Designing a minibinder against a Fluviicoccus thioesterase domain-containing protein

Target, the thioesterase domain-containing protein from Fluviicoccus: MQMMTALKPDVEKSSSLIERSGLKVLELRRGYVKCLMPLEANSCHEGIMPTGALFMLVEASGRAIFLSSFNTSRFQVFLKHTELKMEQAAESEVTLEVQLKETVISQVTTKVDITGRADYVLEGVLRDEDDGVVARFQAGYLVTPARQ

Starting minibinder: MELLFVVFGPDTEIEIKKEIENGTATYRVTIRSKKDSSNSDENDIVANELLKYILYFLEGPPYSEKVYVPPRGKFYTITITEKDGKLIIEVKED

All structures and binding effects described here are predicted by computation, and none has been measured.

Mutant 1. Y53F+L55P alters two helix residues of the starting binder, which is the initial working design. Tyr53 rests against target Leu17, and Leu55 against target Phe55. The mutant underperforms in silico. Phe53 keeps Leu17 and adds target Ser15, and Pro55 still meets Phe55, but binder Tyr56 slips off target Gly52. Proline cannot donate a backbone hydrogen bond and may distort the helix, though the missing tyrosine hydroxyl could also matter.

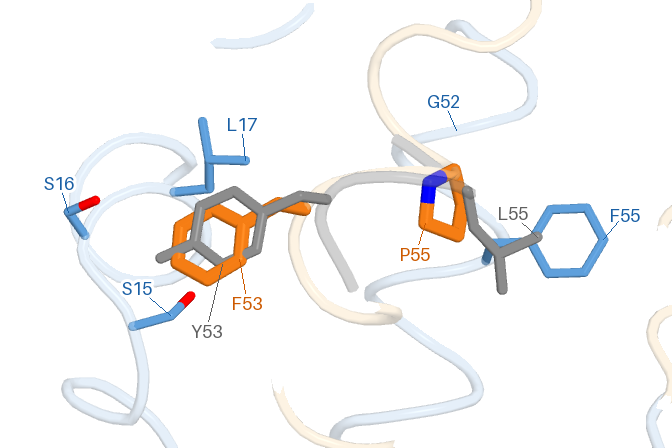
Y53F+L55P near target Ser15, Leu17 and Phe55, with old side chains gray, new ones orange and target residues blue. Throughout, dashed lines are the polar contacts of just the one model drawn; the description keeps to bonds found in a majority of the models.

Mutant 2. A25D+V29M falls on the binder's third strand, which pairs with a target strand. Ala25 makes a backbone hydrogen bond to target Met86, while Val29 makes one to target Thr82 and packs against Thr82 and Phe55. The modelled interface deteriorates. Both backbone bonds survive and Asp25 gains side-chain contact with Met86, but Met29 trades its packing partners for target Leu79 and His81. Methionine may be too long for the space that valine fills.

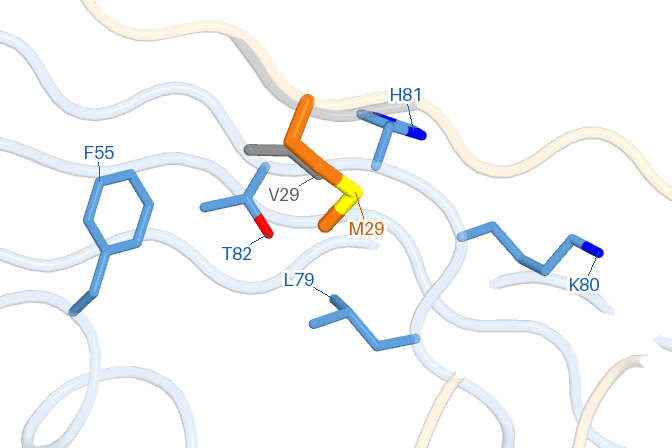
V29M with target Phe55, Leu79, His81 and Thr82.

Mutant 3. Y53E+E59R replaces the tyrosine lying on target Leu17 and a binder loop glutamate that only grazes target Thr51. In silico, this pair underperforms badly. Glu53 still touches Leu17 and Arg59 reaches target Pro50, while binder Tyr56 loses its hydrogen bond to target Asn42. A carboxylate is probably a poor cover for leucine, although the loop's charge reversal may share the blame.

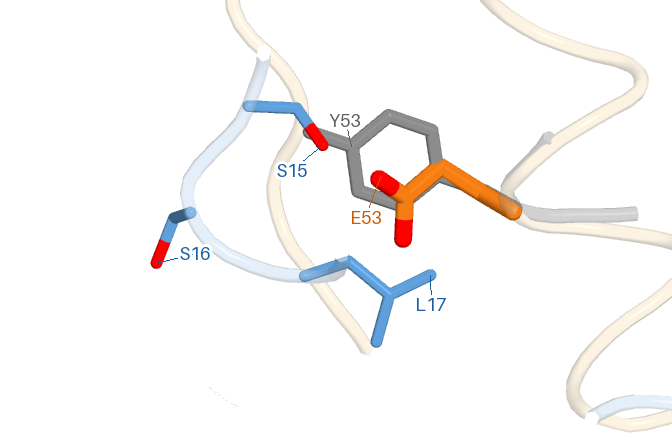
Y53E beside target Ser15, Ser16 and Leu17.

Mutant 4. V29A+I31R changes two branched residues on the pairing strand. Val29 contacts target Phe55 and Thr82, and Ile31 contacts target Leu79 and Lys80. The result underperforms the working design in silico. The backbone pairing holds and Arg31 hydrogen-bonds to the Leu79 backbone, but neither new side chain keeps the old packing. Lost nonpolar contact is a likely cost.

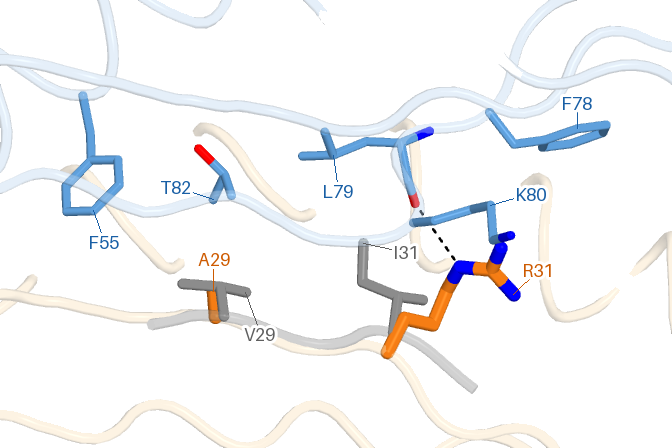
V29A+I31R with target Phe55, Leu79, Lys80 and Thr82.

Mutant 5. In T30A+D44N, strand residue Thr30 barely reaches target Lys80 and His81, while helix residue Asp44 touches target Phe78 and forms a salt bridge with Lys80. The modelled interface is essentially unchanged. Ala30 stays marginal, and Asn44 keeps the Phe78 contact without the salt bridge. That charge pair seems dispensable, as exposed ones often are.

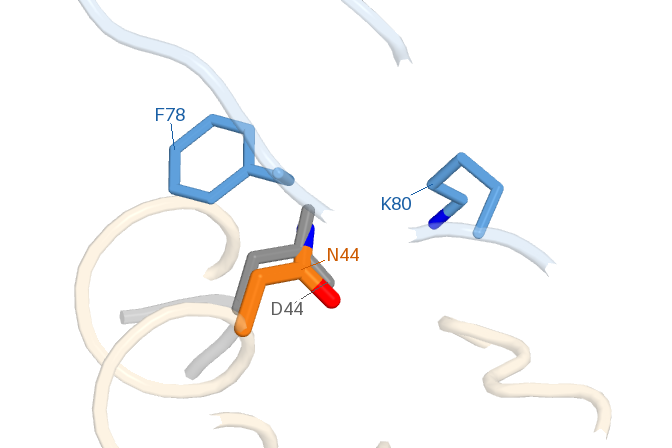
D44N next to target Phe78 and Lys80.

Mutant 6. T26L+I31D returns to the pairing strand, where Thr26 lies against target Glu83 and Lys85, and Ile31 against target Leu79 and Lys80. The modelled interface deteriorates sharply. No reliable binding pose emerges, so there are no new contacts to read. Aspartate is both charged and poorly suited to strands, making I31D a plausible cause, but T26L cannot be cleared.

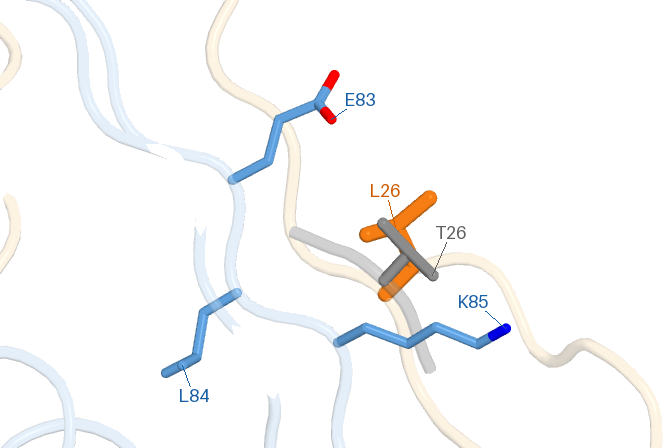
T26L with target Glu83, Leu84 and Lys85.

Mutant 7. V29A+E59I shortens the valine touching target Phe55 and Thr82 and replaces the loop glutamate near target Thr51. It underperforms by a wide margin in silico. Ala29 retains only its backbone bond, Ile59 meets target Pro50, and binder Ile31 loses target Leu79. Both mutants containing V29A fare poorly, as do both that replace binder Glu59, so either change could be responsible.

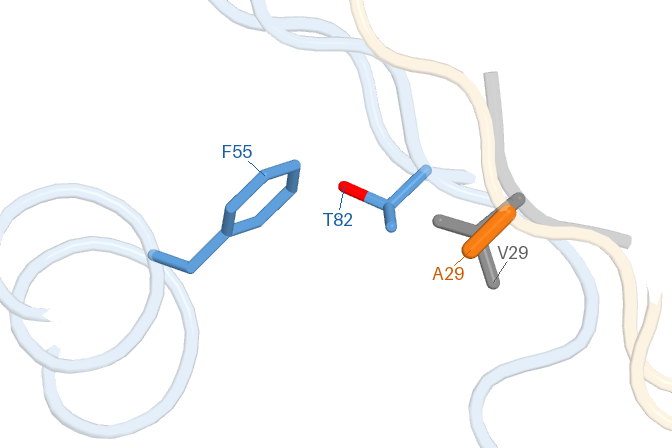
V29A beside target Phe55 and Thr82.

Mutant 8. A47R+L55D puts two charges into the helix. Ala47 has no consistent contact with the target, whereas Leu55 sits against target Phe55. The mutant heavily underperforms in silico, and its placement on the target becomes uncertain. Burying aspartate against an aromatic ring would strip away its water without supplying a polar partner, which is a likely explanation, though Arg47 may contribute.

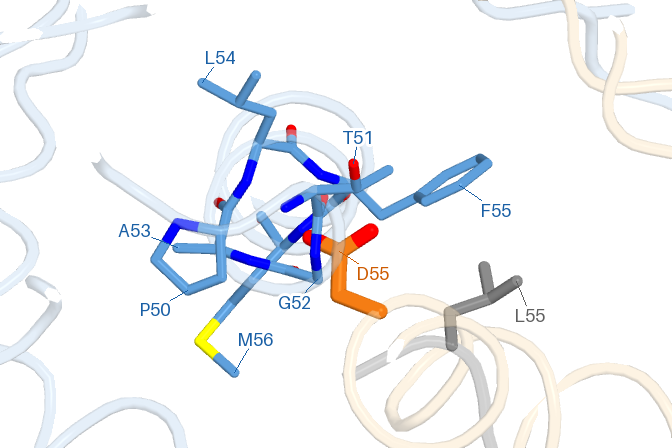
L55D laid onto the earlier design's pose, near target Thr51, Gly52, Phe55 and Met56.

Mutant 9. T24K+N48I changes strand residue Thr24, which skims target Lys85, Met86 and Glu87, and helix residue Asn48, which touches target Phe78 and Leu79 and hydrogen-bonds to the Leu79 backbone. It performs on par with the working design in silico. Lys24 forms a salt bridge with Glu87, while Ile48 gives up the hydrogen bond and lies against target Glu59 and Leu79. The changes may offset each other, or both may matter little.

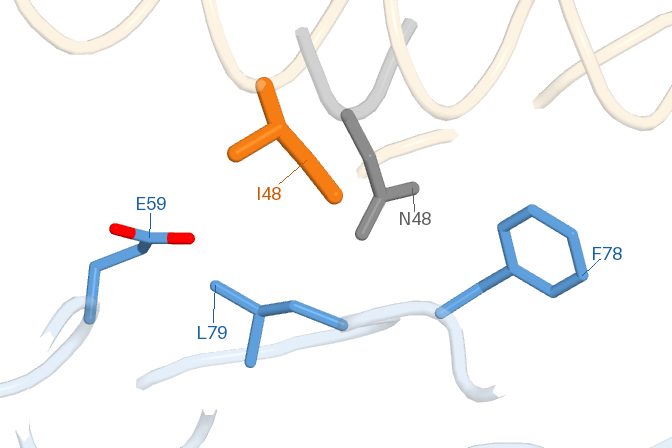
N48I with target Glu59, Phe78 and Leu79.

Mutant 10. I31T+Y56W involves both strand and helix. Ile31 packs against target Leu79 and Lys80, while Tyr56 nestles among target Leu17, Gly52, Ala53 and Met56 and hydrogen-bonds to Asn42. The modelled interface deteriorates severely. Trp56 keeps those neighbors without the hydrogen bond, but Thr31 loses steady contact altogether, and binder Asp41 and Asp44 leave target Phe78. That end of the interface appears to loosen, through the smaller residue at 31, a shift forced by the bulkier ring, or both.

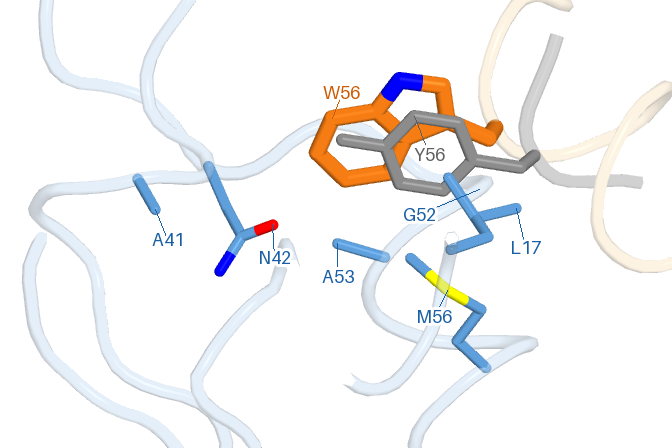
Y56W among target Leu17, Asn42, Gly52, Ala53 and Met56.

Mutant 11. A25E+K52L changes Ala25, backbone-bonded to target Met86, and helix residue Lys52, which touches target Glu59 but lies near the like-charged target Arg63. This mutant outperforms in silico and becomes the working design. Glu25 adds side-chain contact with Met86, and Leu52 reaches target Leu17, Ile18, Phe55 and Met56 while keeping Glu59. Filling that hydrophobic patch and removing a repulsion probably explain the gain, although Glu25 may help. It comes despite losing the bonds from binder Asp44 to target Lys80 and from binder Tyr56 to target Asn42.

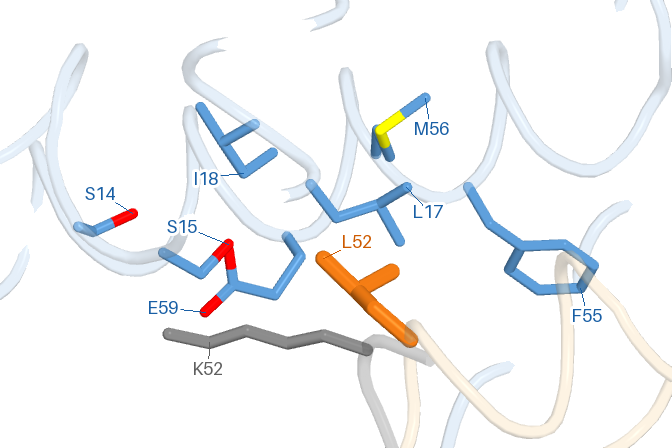
K52L with target Leu17, Ile18, Phe55, Met56 and Glu59.

Mutant 12. Y27L+R28K alters the middle of the pairing strand. Tyr27 covers target Thr51, Phe55 and Met86, and Arg28 forms a salt bridge with target Glu83. Against the new working design, the modelled interface deteriorates. Leu27 holds its backbone bond to target Leu84 but packs only against Thr51, and Lys28 touches Glu83 without the bridge. The shorter side chains seem to lack the necessary reach, and binder Val29 also loses Phe55.

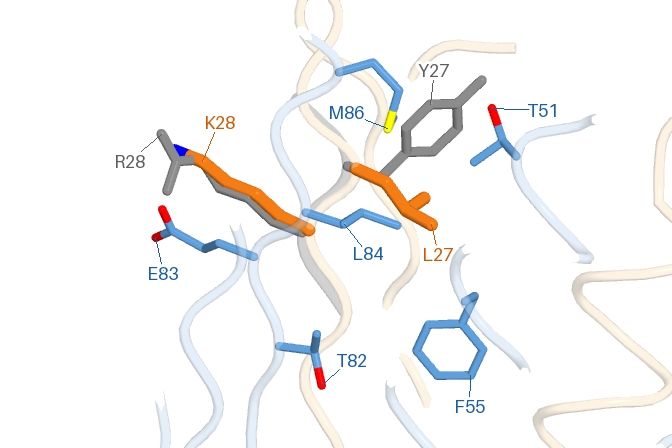
Y27L+R28K with target Thr51, Phe55, Glu83, Leu84 and Met86.

Mutant 13. P61V+S64T changes a loop proline and a serine in the binder's fourth strand, neither in steady contact with the target. The mutant underperforms markedly in silico. The new residues make no steady contact either, so the contacts do not explain the drop. An effect on the binder's own fold is possible, since proline restrains a loop.

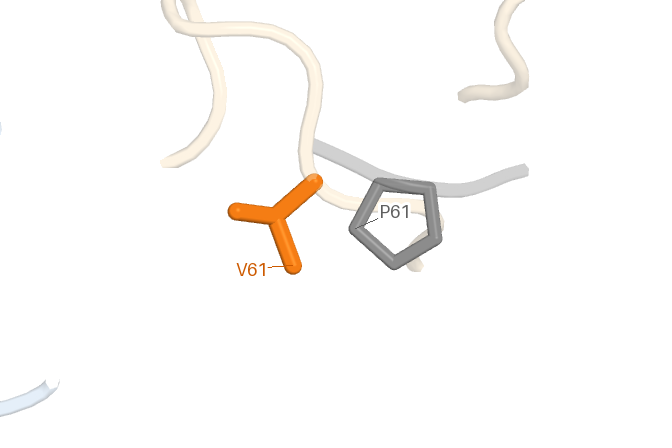
P61V, with no target residue close enough to be drawn.

Mutant 14. T24L+L55V replaces Thr24, now resting against target Lys85, and Leu55, which meets target Phe55. The modelled interface improves, and both changes join the working design. Leu24 lies along target Glu87 and Gln88, and Val55 keeps Phe55. Nearby, binder Leu51 gains Phe55 and Glu25 hydrogen-bonds to target Thr51, while Tyr27 gives up Phe55 and Met86. The gain could come from extended packing at the strand's end or from repacking around the smaller valine, which is uncharged and keeps its backbone NH.

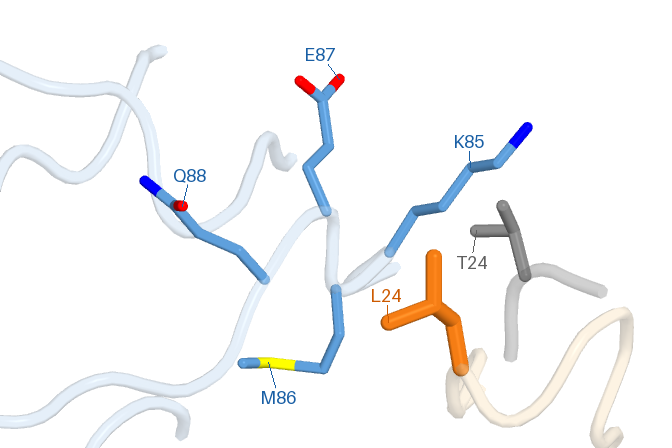
T24L beside target Lys85, Met86, Glu87 and Gln88.

Mutant 15. D44W+N48W enlarges two helix residues touching target Phe78, of which Asn48 also bonds to the target Leu79 backbone. In silico, the mutant underperforms by a long way. Yet the contacts spread: Trp44 reaches target Leu79, Lys80 and Leu142, and Trp48 reaches target Glu59, Arg63, Val77 and Tyr141. Since D44N and N48I were tolerated in earlier pairs, crowding by two large rings is a reasonable guess, but the contacts alone do not show it.

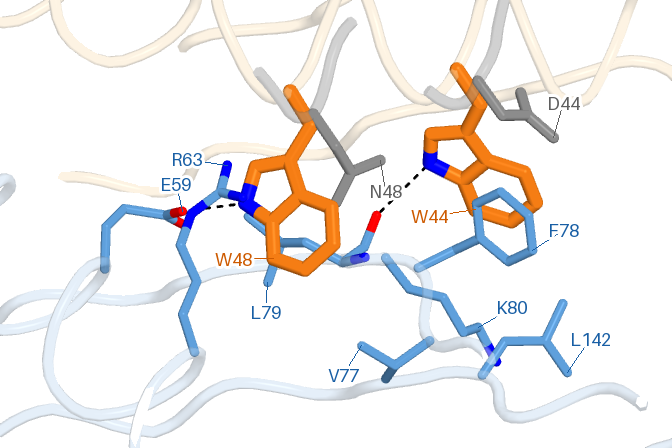
D44W+N48W near target Glu59, Arg63, Phe78, Leu79 and Lys80.

Mutant 16. I45L+Y56H changes helix residues Ile45, against target Phe78, and Tyr56, among target Leu17, Gly52, Ala53 and Met56. The modelled interface deteriorates substantially. Leu45 keeps Phe78, but His56 no longer reaches Gly52 or Ala53, and binder Asp41 loses its hydrogen bond to target Gln76. The smaller, more polar ring probably underfills the site, although I45L is not tested separately.

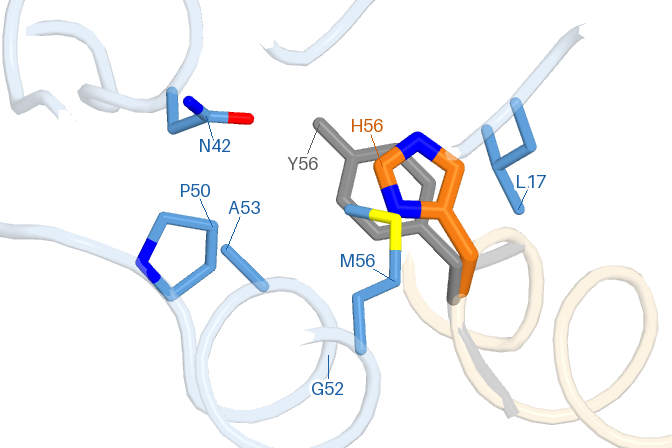
Y56H with target Leu17, Gly52, Ala53 and Met56.

Mutant 17. Y27N+D41S replaces strand residue Tyr27, touching target Thr51, and helix residue Asp41, which now contacts target Phe78, hydrogen-bonds to Gln76 and forms a salt bridge with Arg147. The pair strongly underperforms in silico. Asn27 keeps only the backbone bond to target Leu84, and Ser41 only a hydrogen bond to Arg147. Lost packing and the lost charge pair are both plausible causes.

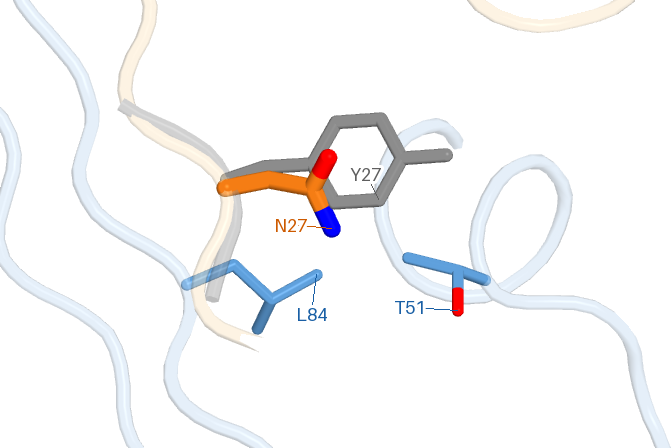
Y27N beside target Thr51 and Leu84.

The best design overall is mutant 14, carrying T24L+A25E+K52L+L55V. It far outperforms the starting binder in silico, and its interface is predicted with confidence.

Final minibinder: MELLFVVFGPDTEIEIKKEIENGLETYRVTIRSKKDSSNSDENDIVANELLLYIVYFLEGPPYSEKVYVPPRGKFYTITITEKDGKLIIEVKED

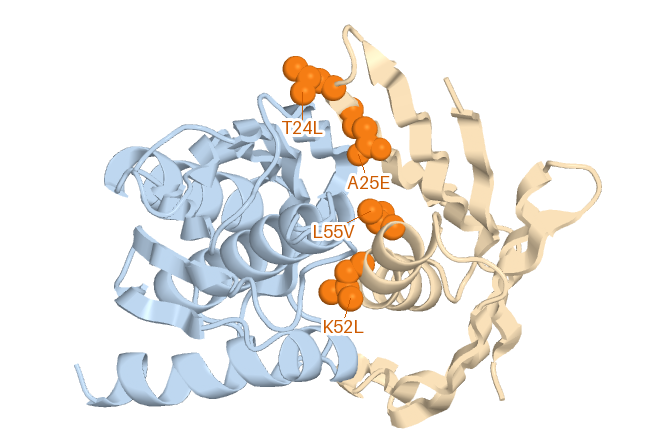
The final complex, with the target pale blue, the binder pale orange and side chains that differ from the start as orange spheres.

Because every change came in a pair, the preferences of single positions are inferences. The predictions favor a binder strand whose residues 25, 27, 29 and 31 pair with the backbone of target Met86, Leu84, Thr82 and Lys80. That strand does best with tyrosine at 27, branched nonpolar residues at 29 and 31, and arginine at 28 facing target Glu83. Leu24 and Glu25 suit its end.

On the helix, the predictions favor nonpolar cover for target Leu17, Ile18, Phe55 and Met56: leucine at 52, a compact aliphatic residue at 55, and tyrosines at 53 and 56. Around target Phe78, they favor keeping Ile45 and Asp41, the latter facing target Arg147, with modestly sized residues at 44 and 48.

The things to avoid are charges against the hydrophobic patch, proline in the helix, small or polar replacements at 27, 29 and 31, and added bulk beside target Phe78. The binder's loop around Glu59 and Pro61 is also best left alone, even though it makes little contact with the target.